# Fitting an antibody to a polar site on glycine--tRNA ligase

How does an antibody grip a surface that water already suits so well? This site on the beta subunit of glycine--tRNA ligase from Pseudomonadota offers exposed loop backbone, a lysine, several acidic side chains and only modest nonpolar patches. Every polar group that a binder buries gives up water and needs a well-placed partner in return.

None of these antibodies has been made or assayed, so all structures and binding outcomes here are computed.

The target sequence is: MSQLLIEIFSEEIPARMQQGGARDLERIASDAFKKAGLTWDSLTTYGGPRRLTLVVEGLPTATPDLNEELKGPKTSAPAQALEGFLRKTGLTQDQLVERDGIYYAQVS

The starting antibody Fv is: VH: EVQLVESGGGLVQPGGSLRLSCAASGFTFSSYAMSWVRQAPGKGLEWVANIDFDAEDKYYLDSLKGRFTISRDNAKNSLYLQMNSLRAEDTAVYYCARITSPSPTVFDPWGQGTLVTVSS VL: DIQMTQSPSSLSASVGDRVTITCRASQGISSALAWYQQKPGKAPKLLLYAASKLHSGVPSRFSGSGSGTDFTLTISSLQPEDFATYYCQQYWNYPLTFGQGTKVEIK

In silico complex, binder last:
């Protein structure tokens, strides 16, 4: 379990805009976490005259594995099919791993 | 240690049938494509058939298609070759082989083989 | 179908000799070629794959080269245990095909 603290310092924020700025930060941060595939226990923002603060509780200690694997040919396929896959994806055979009878390539 | 042990060879008359088995151990059989390769006495190697890890894809030497059927039972770690309408030219040692990395359709290891003799 | 032709069919050599075996494909197979060694009464063993890549545990005196249609297996200094029959195999496309073999004998 991890806490993230972000403070955004600015020139003076008018009092009437501090809550709106905090709500915007909350929305932007939660959307960004959702897009990144992260979960959290709580997300709190504070607005002040010269800063906006974001506190997030319960973040994973590491990001979820966002690496995608491209599914390639089965090991029963001829090498011509494997070469076609490598050409289409721009990969080399050294970048492939075999798992459960299928070649995979990791895309970062 | 990876081991492949063929059985079921023997003497059979032309037109007869025979079923070969290959018992696998020392690796996760259900993760690998498998092959049968044969060698007539004093002759070279001839590929017979391949089957993928889940038996969805099967490949045969065209001249044997319809007479020979490759199959597998992943629960029993076993590969099979059903041979029907046998002919004298089918006389050979039949090898079971594993298809594995580093390249597709390359054989390692091979079993020690089982002899099939088709003669009257 | 892709035919594989090995040359020579047999050769005699002495321990310490450099031995070269060739394999020709009837059409381009890129580098989709494997080499096997077979001793009498034994199953084949994989030596090389992808034309030039040495299989695990194979002595470094074995090497391979070639691409397209013309391939070579070289044994840089023949050892007593290398007297065997050697086969090439294409795996570019089905049906998978082997060369007819090259028997390496003691001179």

Numbering runs sequentially along each chain. Antibody residues are marked VH or VL, and each design is made from, and compared with, the best design so far.

## Design 1

Problem: What does VH T105->N, in CDR-H3, do to the starting design?

Solution: The edit is predicted to be neutral. The threonine lies against target S76 and makes a backbone-to-backbone hydrogen bond with T75. Asparagine keeps both and adds hydrogen bonds to the backbone of target S76 and A77, as suits an amide beside an exposed loop. Elsewhere, VL N93 settles against target Q80 and VH A33 leaves S76. The new bonds may only repay the cost of shedding water, and the starting design stays.

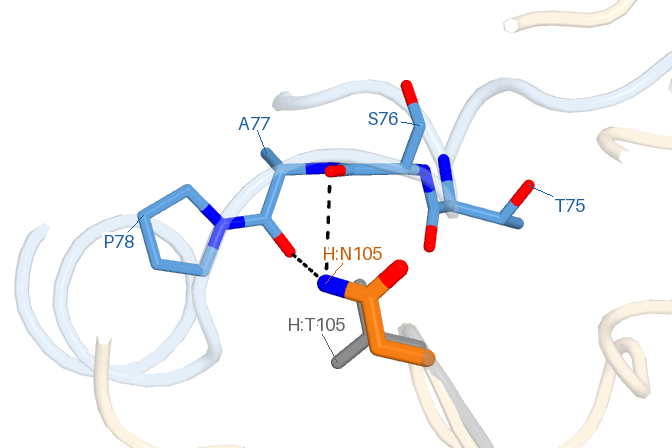
VH T105->N is shown beside target T75, S76, A77 and P78, with the old side chain gray, the new one orange and the target blue. These views use one predicted model apiece and draw its polar contacts as dashes; the description keeps to bonds found in a majority of the models.

## Design 2

Problem: How does VH Y59->V + VL Y91->F, in CDR-H2 and CDR-L3, fare?

Solution: Predicted affinity falls steeply, and the calculation cannot place the antibody with confidence. VH Y59 originally rests on target S76, while VL Y91 touches A79 and hydrogen-bonds to it through the backbone. Valine removes a whole ring and phenylalanine only a hydroxyl, but this pair cannot tell us which loss matters.

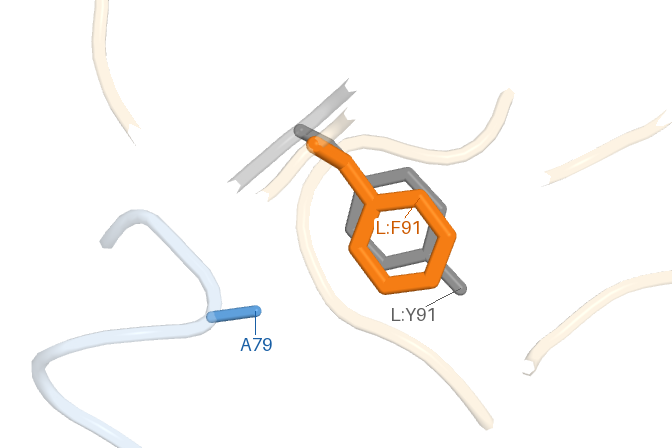
VL Y91->F is shown beside target A79.

## Design 3

Problem: What follows from VH S101->P, in CDR-H3?

Solution: Predicted binding is essentially unchanged. Proline leans on target E98 as serine does, while VH P104 loses touch with target T75. Proline restricts the backbone, which can help if it holds a loop in its bound shape, but no net benefit appears here. We keep the starting design.

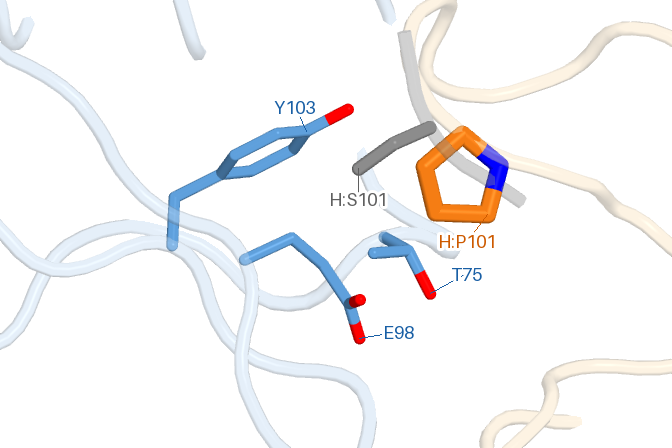
VH S101->P is shown with target T75, E98 and Y103.

## Design 4

Problem: What should we expect from VH D52->W + VL Y94->D, in CDR-H2 and CDR-L3?

Solution: The pair is strongly disfavored by the calculation, which yields no dependable complex. VH D52 forms a salt bridge with target K74, as do VH D54, E56 and D57. VL Y94 lies against target P78 and hydrogen-bonds to the S76 backbone. Tryptophan may crowd the lysine, and aspartate offers no ring to cover the proline. Either could be responsible.

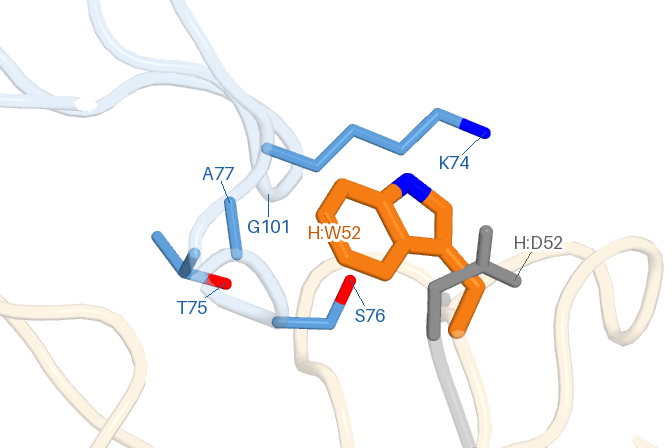
VH D52->W, laid onto the earlier design's pose, is shown with target K74, T75, S76, A77 and G101.

## Design 5

Problem: How does the calculation judge VH D52->K?

Solution: This design is predicted to bind far worse, with no reliable binding mode. An aspartate that pairs with target K74 becomes a long side chain carrying the same charge as K74. Repulsion and crowding are both reasonable inferences, though we have no trustworthy new contacts to inspect.

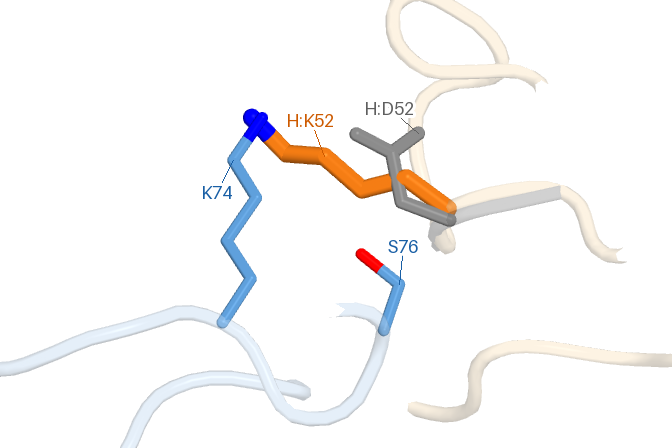
VH D52->K, laid onto the earlier design's pose, is shown near target K74 and S76.

## Design 6

Problem: Where does VH F53->Y + VL Y94->R, in CDR-H2 and CDR-L3, take us?

Solution: The combination is predicted to be highly deleterious, and the antibody's placement becomes uncertain. VH F53 nestles against target K74, G101 and I102, where an added hydroxyl might lack room or a partner. Arginine at VL 94 replaces the ring on target P78 with a flexible, charged chain. Their effects cannot be separated.

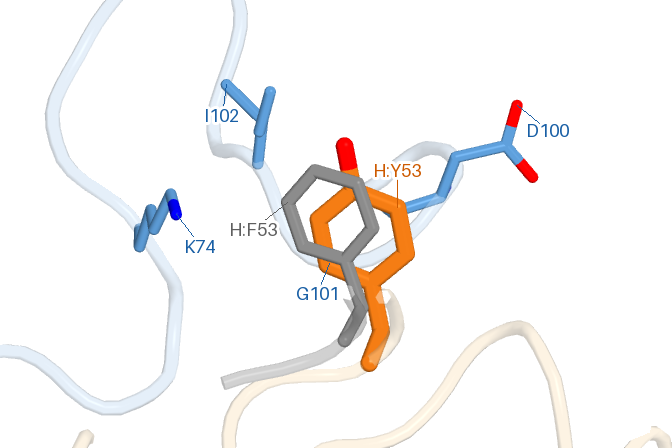
VH F53->Y is shown with target K74, D100, G101 and I102.

## Design 7

Problem: What happens with VH S31->N + VL W92->V, in CDR-H1 and CDR-L3?

Solution: Predicted affinity drops sharply, and no convincing complex emerges. VH S31 hydrogen-bonds to target D100 and, through its backbone, to G101, a fit that the larger asparagine may disturb. VL W92 spreads over A79, Q80 and E83 on a target helix, making backbone hydrogen bonds with A79 and Q80. Valine could cover much less of that surface, although neither edit is tested alone.

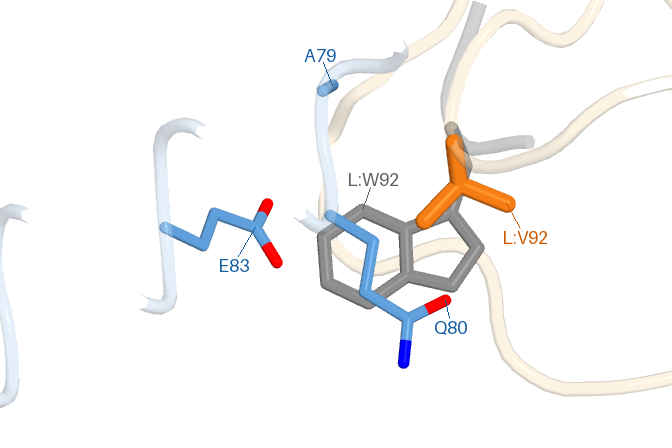
VL W92->V is shown beside target A79, Q80 and E83.

## Design 8

Problem: What is the effect of VH D57->E + VL Y94->K, in CDR-H2 and CDR-L3?

Solution: The calculation heavily disfavors this design and settles on no credible pose. Glutamate keeps the charge with which VH D57 meets target K74, but adds length. Lysine at VL 94 gives up the ring against target P78. Designs 4 and 6 also lose that ring, which makes it a suspect, yet each carries another edit too.

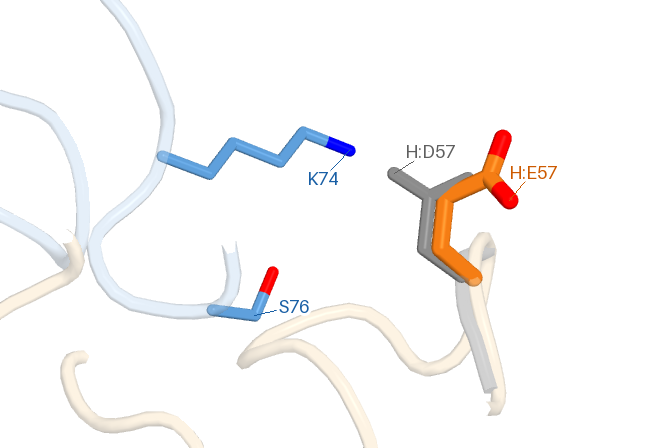
VH D57->E, laid onto the earlier design's pose, is shown near target K74 and S76.

## Design 9

Problem: What comes of combining VH S101->P + VH T105->N in CDR-H3?

Solution: Together they are predicted to be beneficial. VH P101 keeps the contact with target E98. VH N105 retains its hold on target T75 and S76 and again adds hydrogen bonds to the S76 and A77 backbone. Since each edit is neutral alone, the gain belongs to the pair: perhaps proline steadies the loop so that the amide's bonds pay off. This becomes the best design so far, and both edits carry forward.

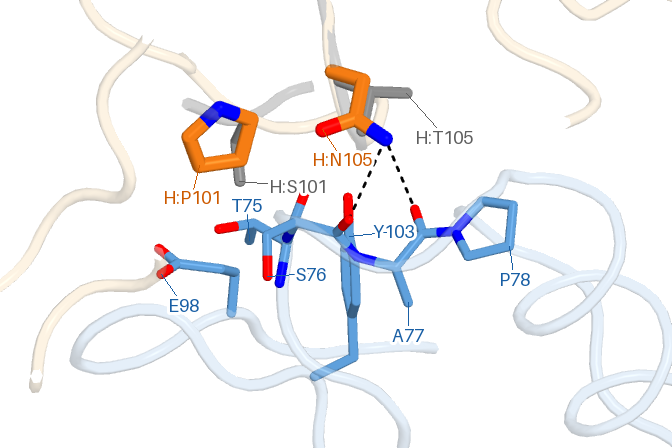
VH T105->N + VH S101->P is shown with target T75, S76, A77, P78, E98 and Y103.

## Design 10

Problem: On this new background, what does VH D52->T do?

Solution: The design is predicted to bind worse. Threonine still touches target K74 but cannot form the aspartate's salt bridge, and VH Y59 slips off target S76. These losses accompany the decline without establishing its cause. The branched side chain may simply fit this spot poorly.

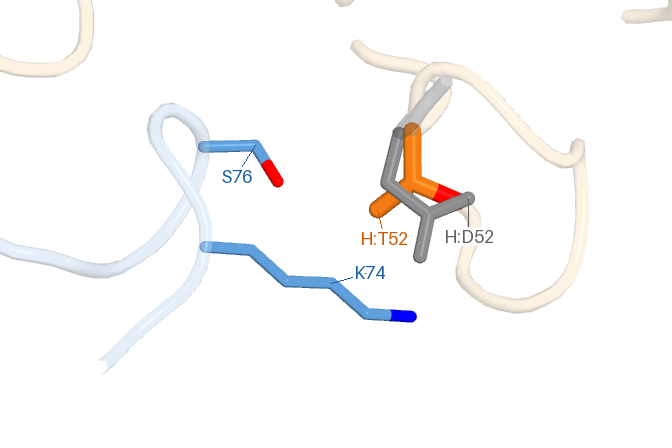
VH D52->T is shown beside target K74 and S76.

## Design 11

Problem: How does VH P101->S + VL W92->Y, in CDR-H3 and CDR-L3, compare?

Solution: Predicted affinity falls by a large margin. The restored serine touches target E98 and gains a backbone hydrogen bond to target Y103, while VH P102 loses its own bond to Y103. Tyrosine at VL 92 keeps tryptophan's contacts with the target helix and adds a hydrogen bond to E83.

These contacts do not explain so large a fall. Undoing the proline breaks up the pair from design 9, and the smaller ring may cost something further.

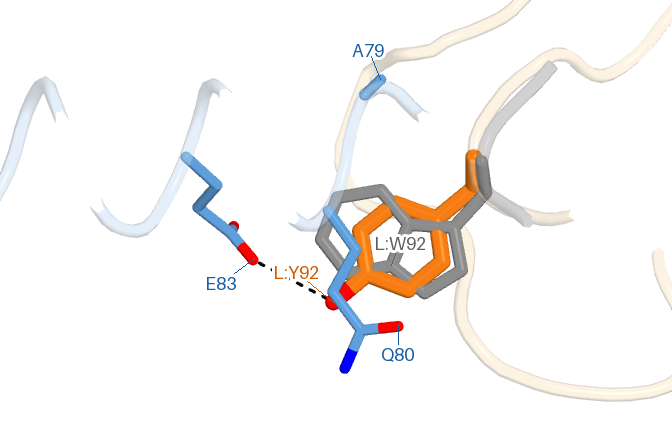
VL W92->Y is shown with target A79, Q80 and E83.

## Design 12

Problem: What does VH Y59->S, in CDR-H2, do on its own?

Solution: The edit is predicted to be severely deleterious, leaving the binding mode unresolved. Serine keeps a hydroxyl but drops the ring that rests on target S76. That modest contact hardly accounts for the result, so the ring may also support neighboring antibody loops. This would fit design 2, which puts valine here.

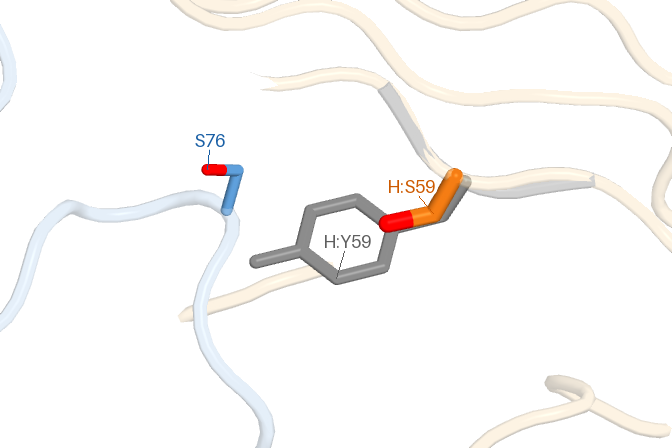
VH Y59->S, laid onto the earlier design's pose, is shown near target S76.

## Design 13

Problem: How is VH D52->H received?

Solution: It is strongly disfavored by the calculation. Histidine touches target K74 and G101 and hydrogen-bonds to S76, but the aspartate's salt bridge is gone. The neighbors change as well: VH F53 loses contact with K74, VH D54 loses its salt bridge to it, and VH Y59 leaves S76. The ring appears to win its own contacts by disturbing those around it.

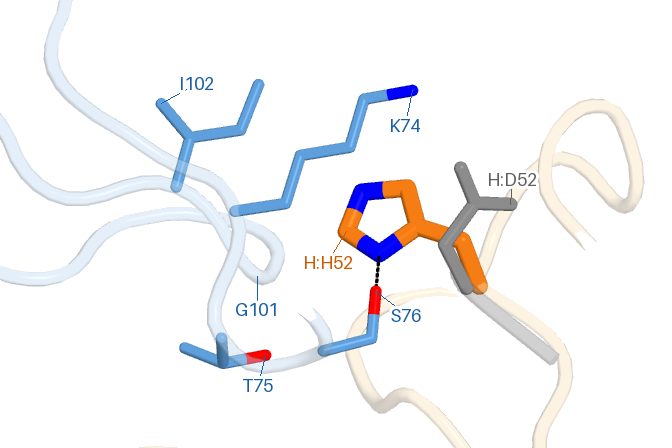
VH D52->H is shown among target K74, T75, S76, G101 and I102.

## Design 14

Problem: What does VH F53->W, in CDR-H2, bring?

Solution: Predicted affinity falls. In the best design so far, phenylalanine touches target K74, D100, G101 and I102. Tryptophan keeps these except D100, so the larger ring reaches no new partner. The patch seems suited to a compact, nonpolar ring, a reading also compatible with the tyrosine in design 6.

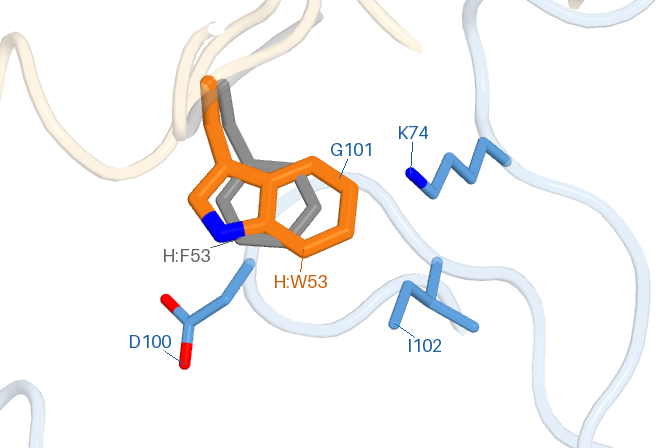
VH F53->W is shown with target K74, D100, G101 and I102, with the old binder laid onto the new pose.

## Design 15

Problem: What results from VH Y59->S + VH P102->T, in CDR-H2 and CDR-H3?

Solution: This design is predicted to bind much worse, and its position on the target is in doubt. Serine removes the ring beside target S76. Threonine could loosen the loop where the VH P102 backbone hydrogen-bonds to target Q93 and Y103. Because VH Y59->S alone gives a similar outcome, we learn only that threonine does not rescue it.

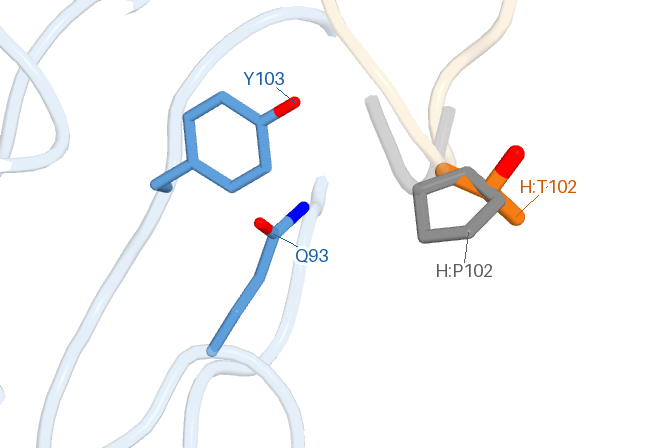
VH P102->T, laid onto the earlier design's pose, is shown near target Q93 and Y103.

## Design 16

Problem: What is the verdict on VH D52->S?

Solution: The edit is favored by the calculation. Serine gives up the salt bridge and only grazes target K74 and S76, and VH Y59 loses its contact with S76. Threonine suffers the same losses with the opposite outcome, so contacts alone do not explain the gain.

VH D54 and D57 still pair with K74. Perhaps a small, unbranched residue eases crowding among these acids, while threonine, histidine, lysine and tryptophan fit poorly. Serine carries forward in the new best design so far.

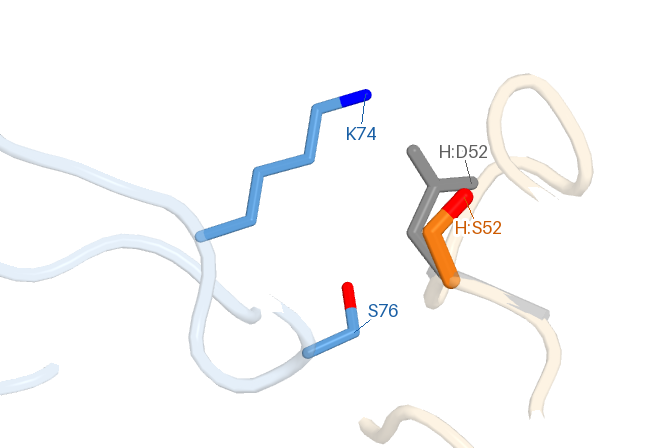
VH D52->S is shown beside target K74 and S76.

## Design 17

Problem: What does VL Y94->F, in CDR-L3, change?

Solution: The edit is predicted to be deleterious. Phenylalanine still lies against target P78, but without the hydroxyl it loses the hydrogen bond to the S76 backbone. VH Y59 regains contact with S76, which does not make up the difference. Tyrosine probably suits this position because its ring both covers the proline and positions the hydroxyl. Aspartate, arginine and lysine cannot reproduce that arrangement either.

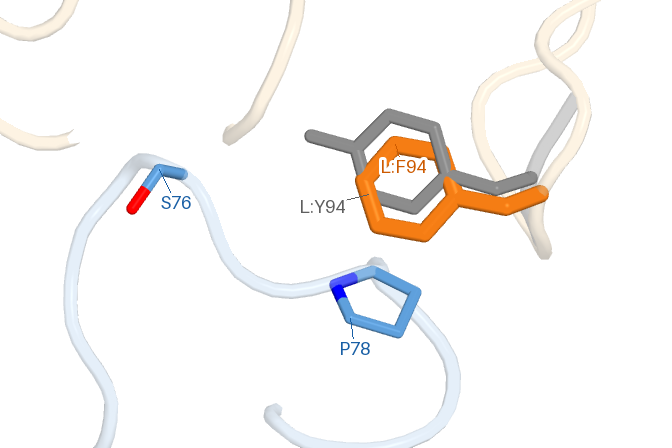
VL Y94->F is shown with target S76 and P78.

## What does this target want?

The best design overall is design 16, carrying VH D52->S + VH S101->P + VH T105->N. It is predicted to bind far better than the starting design, with moderate confidence in the modelled interface.

Its sequence is: VH: EVQLVESGGGLVQPGGSLRLSCAASGFTFSSYAMSWVRQAPGKGLEWVANISFDAEDKYYLDSLKGRFTISRDNAKNSLYLQMNSLRAEDTAVYYCARITPPSPNVFDPWGQGTLVTVSS VL: DIQMTQSPSSLSASVGDRVTITCRASQGISSALAWYQQKPGKAPKLLLYAASKLHSGVPSRFSGSGSGTDFTLTISSLQPEDFATYYCQQYWNYPLTFGQGTKVEIK

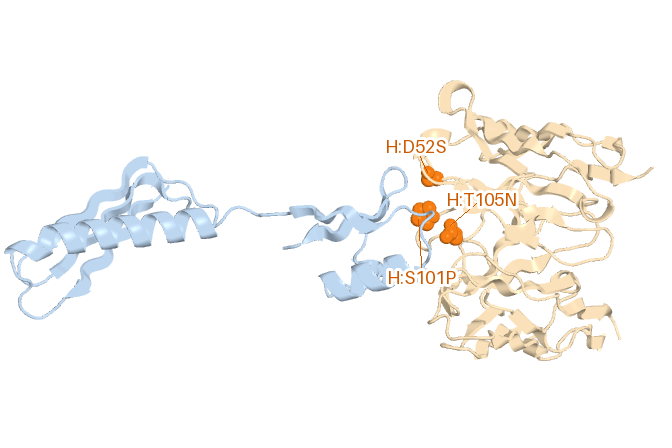
The whole final complex is shown with the target pale blue, the binder pale orange and the side chains that differ from the start as orange spheres.

The predictions favor polar groups aimed at the backbone of the target loop from T75 to A77, supplied by the VH N105 amide and the VL Y94 hydroxyl. The asparagine helps when paired with proline at VH 101. Around target K74, they favor a small serine at VH 52 and phenylalanine at VH 53, with VH D54 and D57 providing the opposite charge. They also favor keeping tyrosine at VH 59, though its role may be indirect.

The rest of the modelled interface is less directly tested. VH S31 meets target D100 and G101, the VH P102 backbone reaches Q93 and Y103, and VH P104 lies against T75, A79, L82 and Y103. VL Y91, W92, N93 and S30 hold the target helix at A79, Q80 and E83, with tryptophan offering a broad face.

The predictions disfavor bulk, branching or positive charge at VH 52, a larger ring at VH 53, a small residue at VH 59 and loss of the hydroxyl at VL 94. At this site they reward side chains that fit with their neighbors, even when an alternative makes more contacts of its own.